The target is a DUF6894 domain-containing protein, and the sequence here may be just one domain of it. The site consists of a helix bearing both hydrophobic and charged side chains, together with a neighbouring strand and loop.

Target sequence: MPRYHFDLVDSKTVADEGGAELPDDIMALDVAEEIARRLLAERPELRNRHFSILVTNEEGEEIGKVPLDVLH

Starting binder, a nanobody: EVQLVESGGRLVRTGGSLRLSCAASGFTSSIFFMGWFRQAPGKEREVVAAIGKRGGYTWHADSVKGRFTISRDNAKNTVYLQMNSLKPEDTAVYYCAATVGYSFSEDAIDYWGQGTQVTVSS

Structure prediction before any mutation:
Amino acid sequence: MPRYHFDLVDSKTVADEGGAELPDDIMALDVAEEIARRLLAERPELRNRHFSILVTNEEGEEIGKVPLDVLH
Amino acid sequence: EVQLVESGGRLVRTGGSLRLSCAASGFTSSIFFMGWFRQAPGKEREVVAAIGKRGGYTWHADSVKGRFTISRDNAKNTVYLQMNSLKPEDTAVYYCAATVGYSFSEDAIDYWGQGTQVTVSS
């Protein structure tokens, strides 16, 4: 099962949010959205600071980014 | 603590249909993924389908895609596996699985049901 990595990123910071073994890229992006929602619930000061959850695969390729600023 | 109870496994003929149910009870607000694994005699347990917390994103193994459909009743913490066009190769014990973490690999599963036998005869 493919492994994905999740980082909280903005223009100058990278914070490791862990990894997960998931069956495909679509499920990995769903996890990234949940990580973003949990971060905003715990740390509302992250809103409107241009953070995203970056999703990468084992080869280091970018799967996508989930911006925190578009979540409700 | 979470408990998973499967139901619906039985003997069916090739080409038949069957619906499995998995009801989650206990501290279910912590569950992120639910889904189904199966283990045929003499084989390793394999993932069949998965569904995420919000129920909008689903995944199915290639061997069952187009024949099986995972779904979720948001109000009941219950996950279903609709199994159509059943083949003898689908004969297995089917296990409901749930995780509070983000991984859905076998070793990352936090809760397992006891399993329900599905047998597909020719």

Residues are numbered sequentially along each chain, not by an antibody scheme. Every effect described rests on a structure prediction model's assessment of the interface, so structures and outcomes alike are computed, not measured.

Round 1. What does Y102E do in the binder's CDR3 loop, where Tyr102 lies against target Val31, Glu34, Ile35 and Arg38 and hydrogen-bonds to that arginine?

Prediction: Binding is reduced, and the model cannot place the binder reliably. A carboxylate probably suits neither the hydrophobic patch nor the nearby target Glu34.

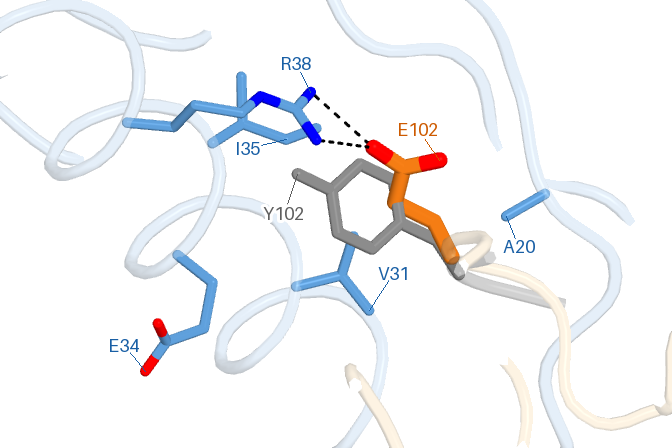
Y102E beside target Val31, Glu34, Ile35 and Arg38, with the old side chain gray, the new one orange and target residues blue. Here and below, any dashes link polar atoms that lie close in one sampled model; the text follows the consensus of the predictions, so the two can differ.

Round 2. How does the neutral replacement Y102Q fare on the same stretch of target helix?

Prediction: It also reduces binding, leaving the pose uncertain. This suggests that losing the ring is costly even when no charge is added.

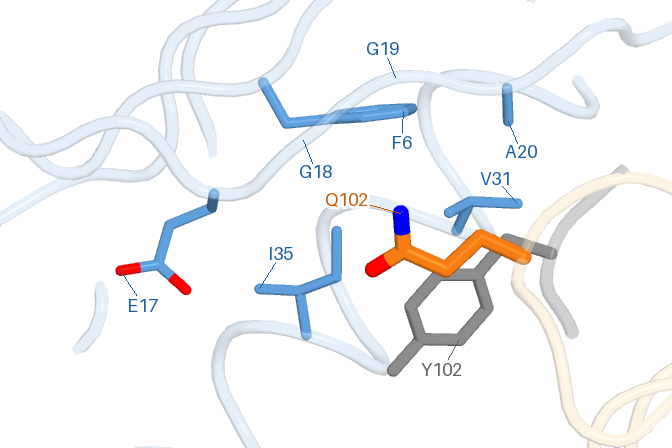
Y102Q with target Phe6, Ala20, Val31 and Ile35.

Round 3. What if Y102I changes that helix contact while K53M replaces a CDR2 lysine that forms a salt bridge with target Glu34 and sits near the like-charged Arg38?

Prediction: The pair reduces binding. No dependable pose emerges, and the effects of the two replacements cannot be separated.

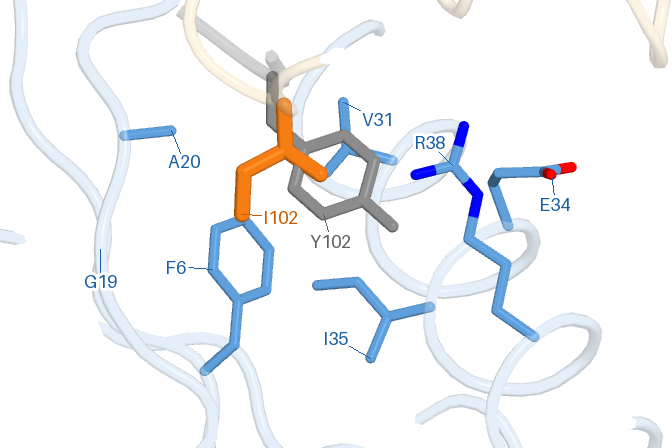
Y102I with target Val31, Glu34, Ile35 and Arg38.

Round 4. Ser105 in CDR3 touches and hydrogen-bonds to target Glu21. What follows from S105N?

Prediction: Binding is reduced, with no trustworthy placement to inspect. The longer amide may be unable to reproduce the hydroxyl's hydrogen bond.

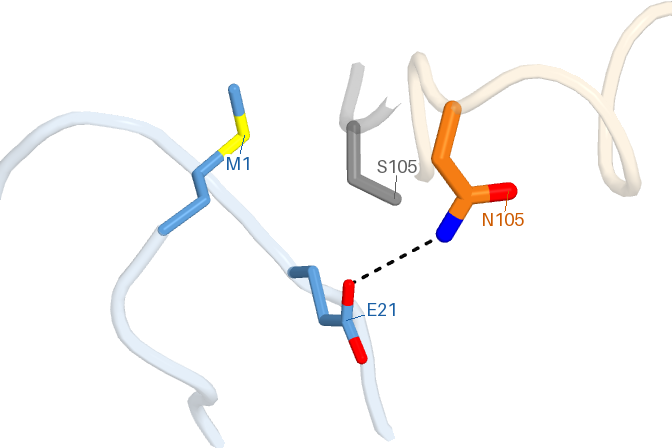
S105N with target Met1 and Glu21.

Round 5. In CDR2, Gly52 grazes target Met27 and Asp30, while Gly55 makes no consistent contact. What do G52N and G55S do together?

Prediction: Binding is improved, and this variant becomes the incumbent, the best design so far and the basis for further replacements. Ser55 hydrogen-bonds to target Asp30, which Asn52 only brushes. Binder Tyr57 trades its contact with Asp30 for a hydrogen bond to target Asp24, and binder Ser103 leaves target Ala20. New hydrogen bonds and a less flexible loop may both help, though neither replacement can be credited alone.

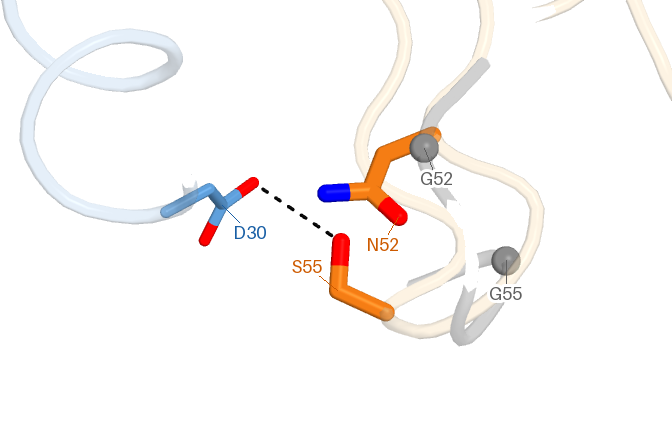
G52N and G55S with target Asp30.

Round 6. Binder Tyr102 still covers target Val31, Glu34, Ile35 and Arg38. What happens when Y102G removes its side chain?

Prediction: Binding is greatly reduced, and the model settles on no clear arrangement. Glycine presumably leaves the hydrophobic patch uncovered and loosens CDR3.

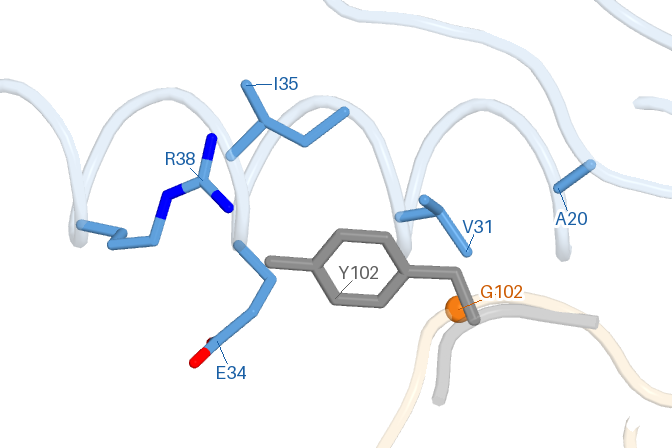
Y102G with target Val31, Glu34, Ile35 and Arg38.

Round 7. In the incumbent's CDR2, Arg54 forms a salt bridge with target Glu34. How does R54K compare?

Prediction: Lysine improves binding and joins the incumbent. It keeps the salt bridge and lies near target Arg37, a like charge, so the contacts do not explain the gain.

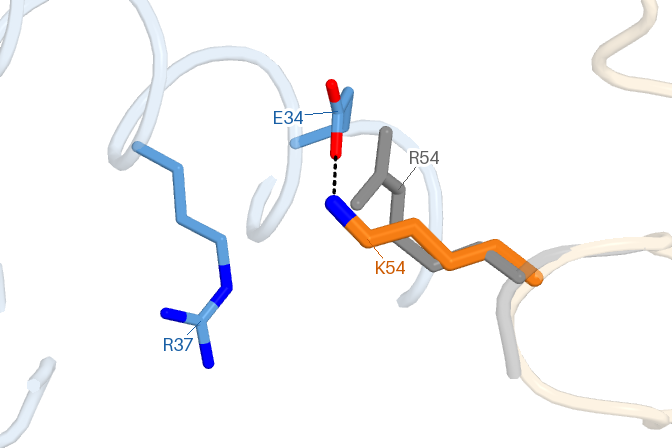
R54K with target Glu34 and Arg37.

Round 8. What comes of Y102S, which puts a small hydroxyl side chain where tyrosine spans the helix and hydrogen-bonds to target Arg38?

Prediction: Binding is sharply reduced, with the pose in doubt. Serine is probably too short to cover the patch or reach the arginine.

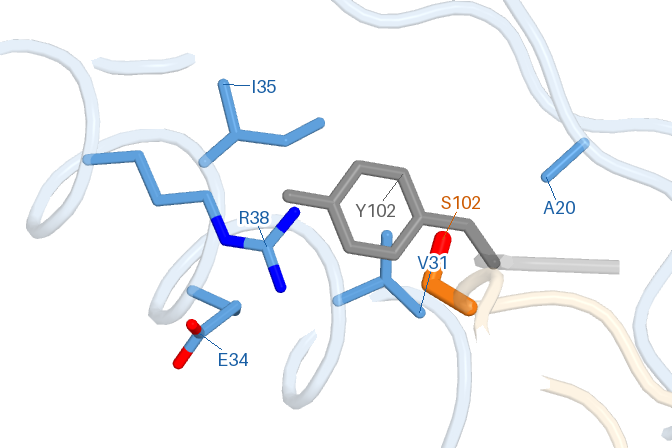
Y102S, laid onto the earlier design's pose, with target Val31, Glu34, Ile35 and Arg38.

Round 9. Trp59 in CDR2 rests on Pro23 and Asp24 in the target loop. What is the effect of W59F?

Prediction: The replacement reduces binding, although Phe59 touches both residues. Aromatic rings often stack against proline, and the broader indole may do so more fully.

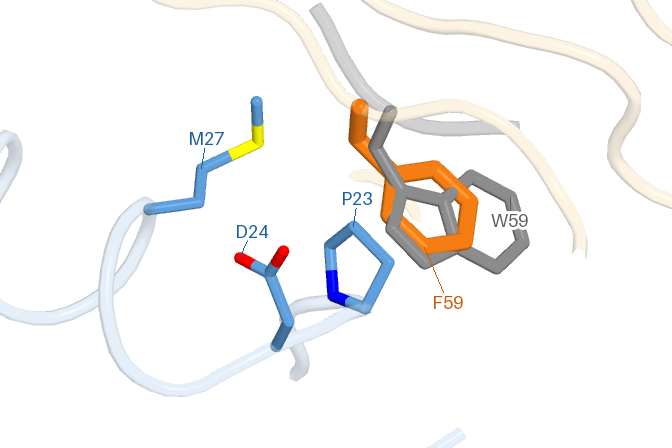
W59F with target Pro23, Asp24 and Met27.

Round 10. Tyr57 in CDR2 contacts target Asp24, Ile26 and Met27, hydrogen-bonding to the aspartate. What does Y57H bring?

Prediction: Binding is improved, and His57 is carried forward in the incumbent. It keeps target Ile26, gives up Asp24 and Met27, and now touches and hydrogen-bonds to Asp30. The compact imidazole seems well placed to share that carboxylate with binder Ser55.

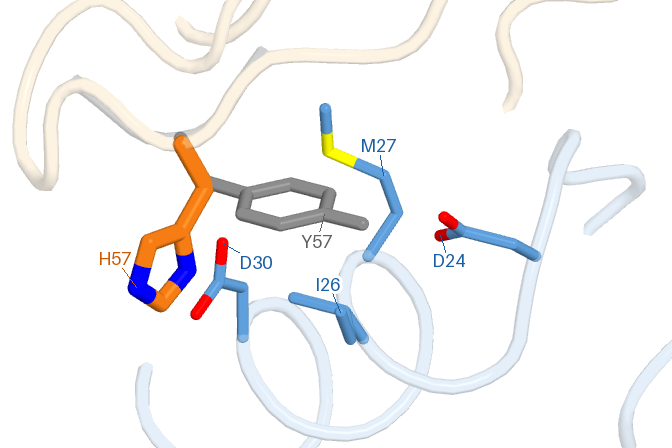
Y57H with target Asp24, Ile26, Met27 and Asp30.

Round 11. Phe104 in CDR3 makes a backbone-to-backbone hydrogen bond with Glu21 on the target strand. How does F104H fare?

Prediction: Binding is strongly reduced. His104 keeps the bond and adds contacts with target Met1, Leu22, Pro23 and Met27, while binder Val100 gains a backbone hydrogen bond to target Arg38. However, binder Tyr102 loses its hydrogen bond to that arginine, and binder Phe33 and Ser103 lose packing against target Leu22 and Glu21, respectively. Accommodating histidine may disturb more valuable interactions than it creates.

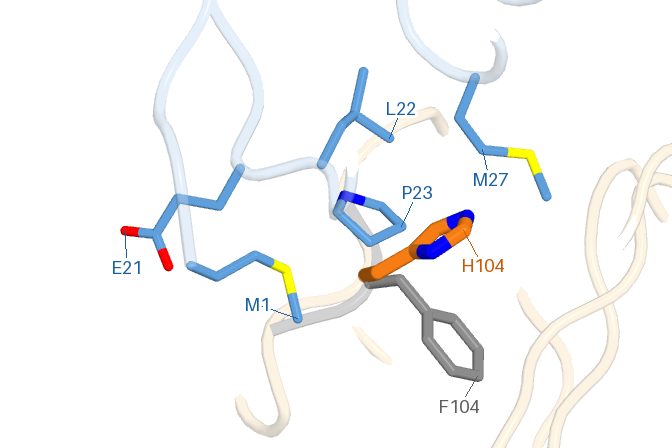
F104H with target Met1, Glu21, Leu22, Pro23 and Met27.

Round 12. Phe33 in CDR1 nestles against target Leu22, Met27 and Val31, and binder Ser55 hydrogen-bonds to target Asp30. What results from F33Y with S55T?

Prediction: Together they reduce binding. Those contacts persist, Tyr33 adds a hydrogen bond to the backbone of target Met27, and Thr55 presses against Asp30. Burying a hydroxyl or crowding the aspartate could be responsible, but neither is tested alone.

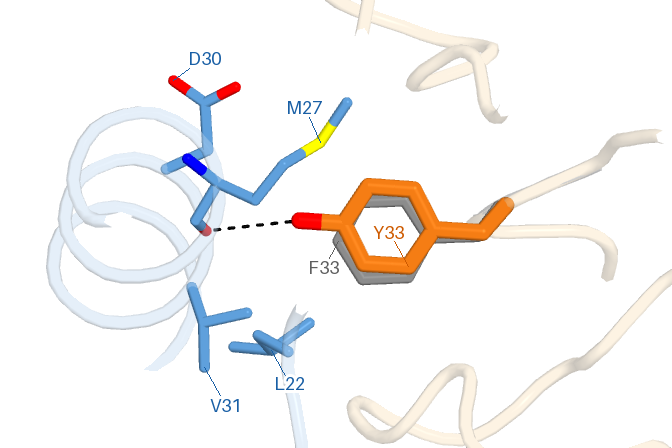
F33Y with target Leu22, Met27, Asp30 and Val31.

Round 13. Phe32 in CDR1 leans on target Val31 and Glu34, while binder Ser105 hydrogen-bonds to target Glu21. What about F32N with S105V?

Prediction: Binding is reduced. Asn32 finds no lasting partner, and Val105 touches target Met1 and Glu21 without the hydrogen bond. Binder Tyr102 also loses packing against target Arg38, and binder Lys54 is no longer close to target Arg37. Either the missing ring or the missing hydroxyl could account for the decline.

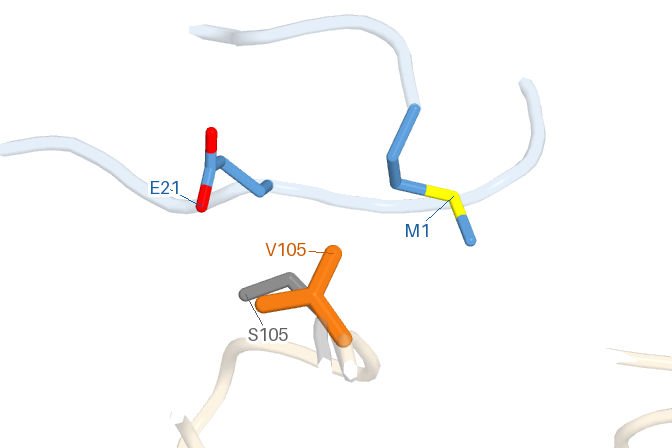
S105V with target Met1 and Glu21.

Round 14. What happens when F104Y adds a hydroxyl to the binder residue whose backbone pairs with target Glu21?

Prediction: Binding is essentially unchanged, so the incumbent keeps phenylalanine. Tyr104 preserves the backbone bond and touches target Met1, while binder Ser103 loses packing against Glu21. The shared six-membered ring may be why this replacement is tolerated.

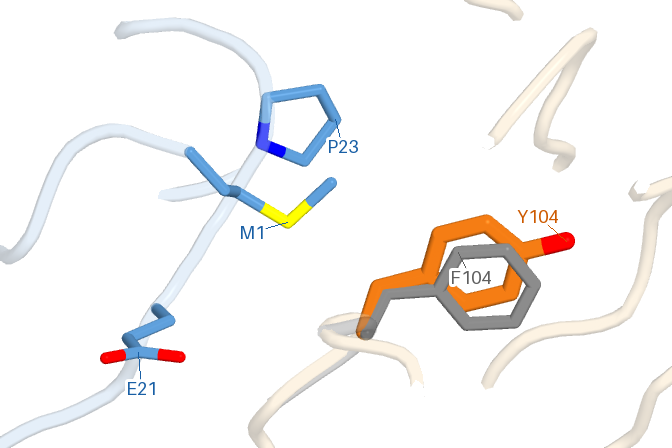
F104Y with target Met1, Glu21 and Pro23.

Round 15. How does Y102Q behave with the revised CDR2, where the incumbent's Tyr102 still meets target Val31, Glu34, Ile35 and Arg38?

Prediction: Glutamine again reduces binding, this time with an interpretable pose. It reaches target Val31 and Ile35 but neither Glu34 nor Arg38, suggesting that tyrosine's breadth and reach matter.

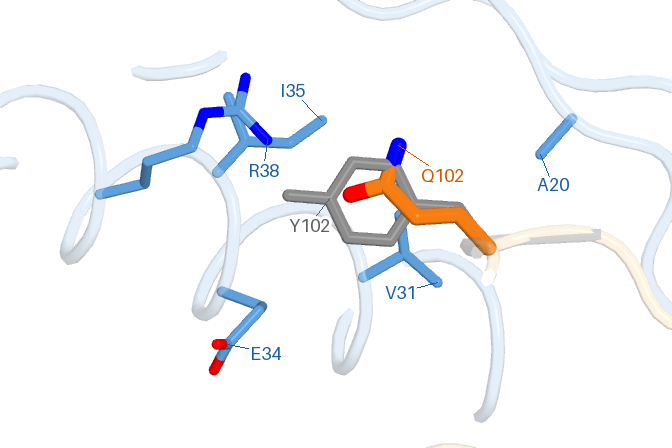
Y102Q with target Val31, Glu34, Ile35 and Arg38.

Round 16. What does F104K do by placing a flexible, charged side chain at the backbone pairing with target Glu21?

Prediction: Binding is greatly reduced, and the binder shifts. Lys104 loses the backbone bond and touches target Glu17. Binder Phe32 gains contact with target Asp30, but Ser55 loses its hydrogen bond there and His57 its packing, while binder Tyr102 leaves target Glu34. The phenyl ring probably helps hold CDR3 in register with the strand.

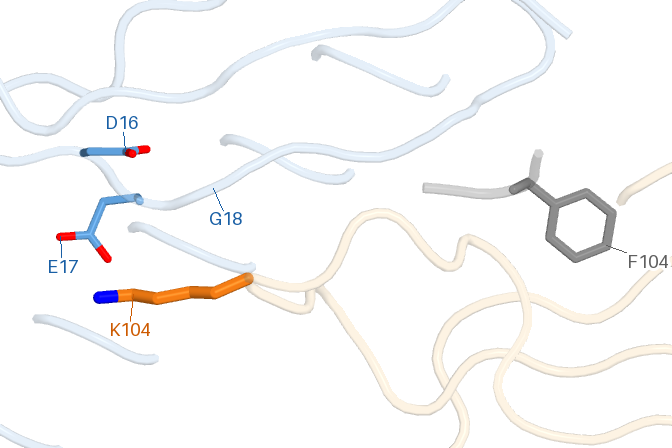
F104K, with the old binder laid onto the new pose, beside target Asp16, Glu17 and Gly18.

The best design overall is the incumbent from round 10, carrying G52N, R54K, G55S and Y57H. Its predicted binding is greatly improved over the start, and its interface is modelled with confidence.

Final sequence: EVQLVESGGRLVRTGGSLRLSCAASGFTSSIFFMGWFRQAPGKEREVVAAINKKSGHTWHADSVKGRFTISRDNAKNTVYLQMNSLKPEDTAVYYCAATVGYSFSEDAIDYWGQGTQVTVSS

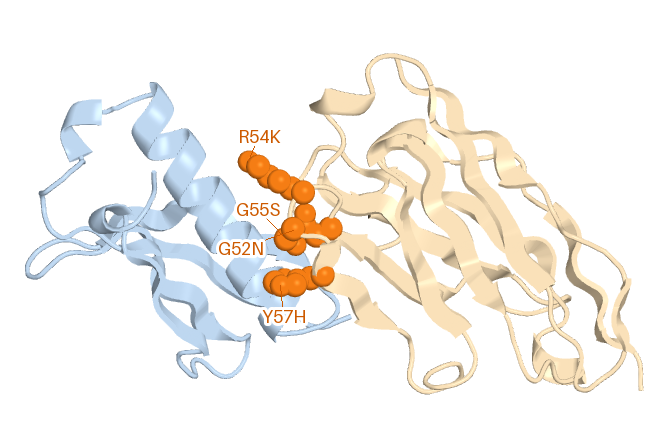
The whole final complex, with the target pale blue, the binder pale orange and side chains that differ from the start as orange spheres.

Against this target, the predictions favor aromatic cover for the hydrophobic surface. Binder Tyr102 spans target Val31 and Ile35 and hydrogen-bonds to Arg38, and binder Trp59 rests on target Pro23. Binder Phe32 and Phe33 complete the cover, though each is tested only alongside another replacement.

The acidic residues appear to suit compact hydrogen-bond donors and a positive charge. In the final model, binder Asn52, Ser55 and His57 all bond to target Asp30, and binder Lys54 pairs with target Glu34. Target Glu21 is held by binder Ser103, Ser105 and the backbone of position 104, where phenylalanine or tyrosine serves about equally well.

The predictions argue against small or nonaromatic side chains at binder position 102, histidine or lysine at 104, phenylalanine at 59 and asparagine at 105. Extra contacts alone do not ensure better predicted binding, especially when they come at the expense of existing ones.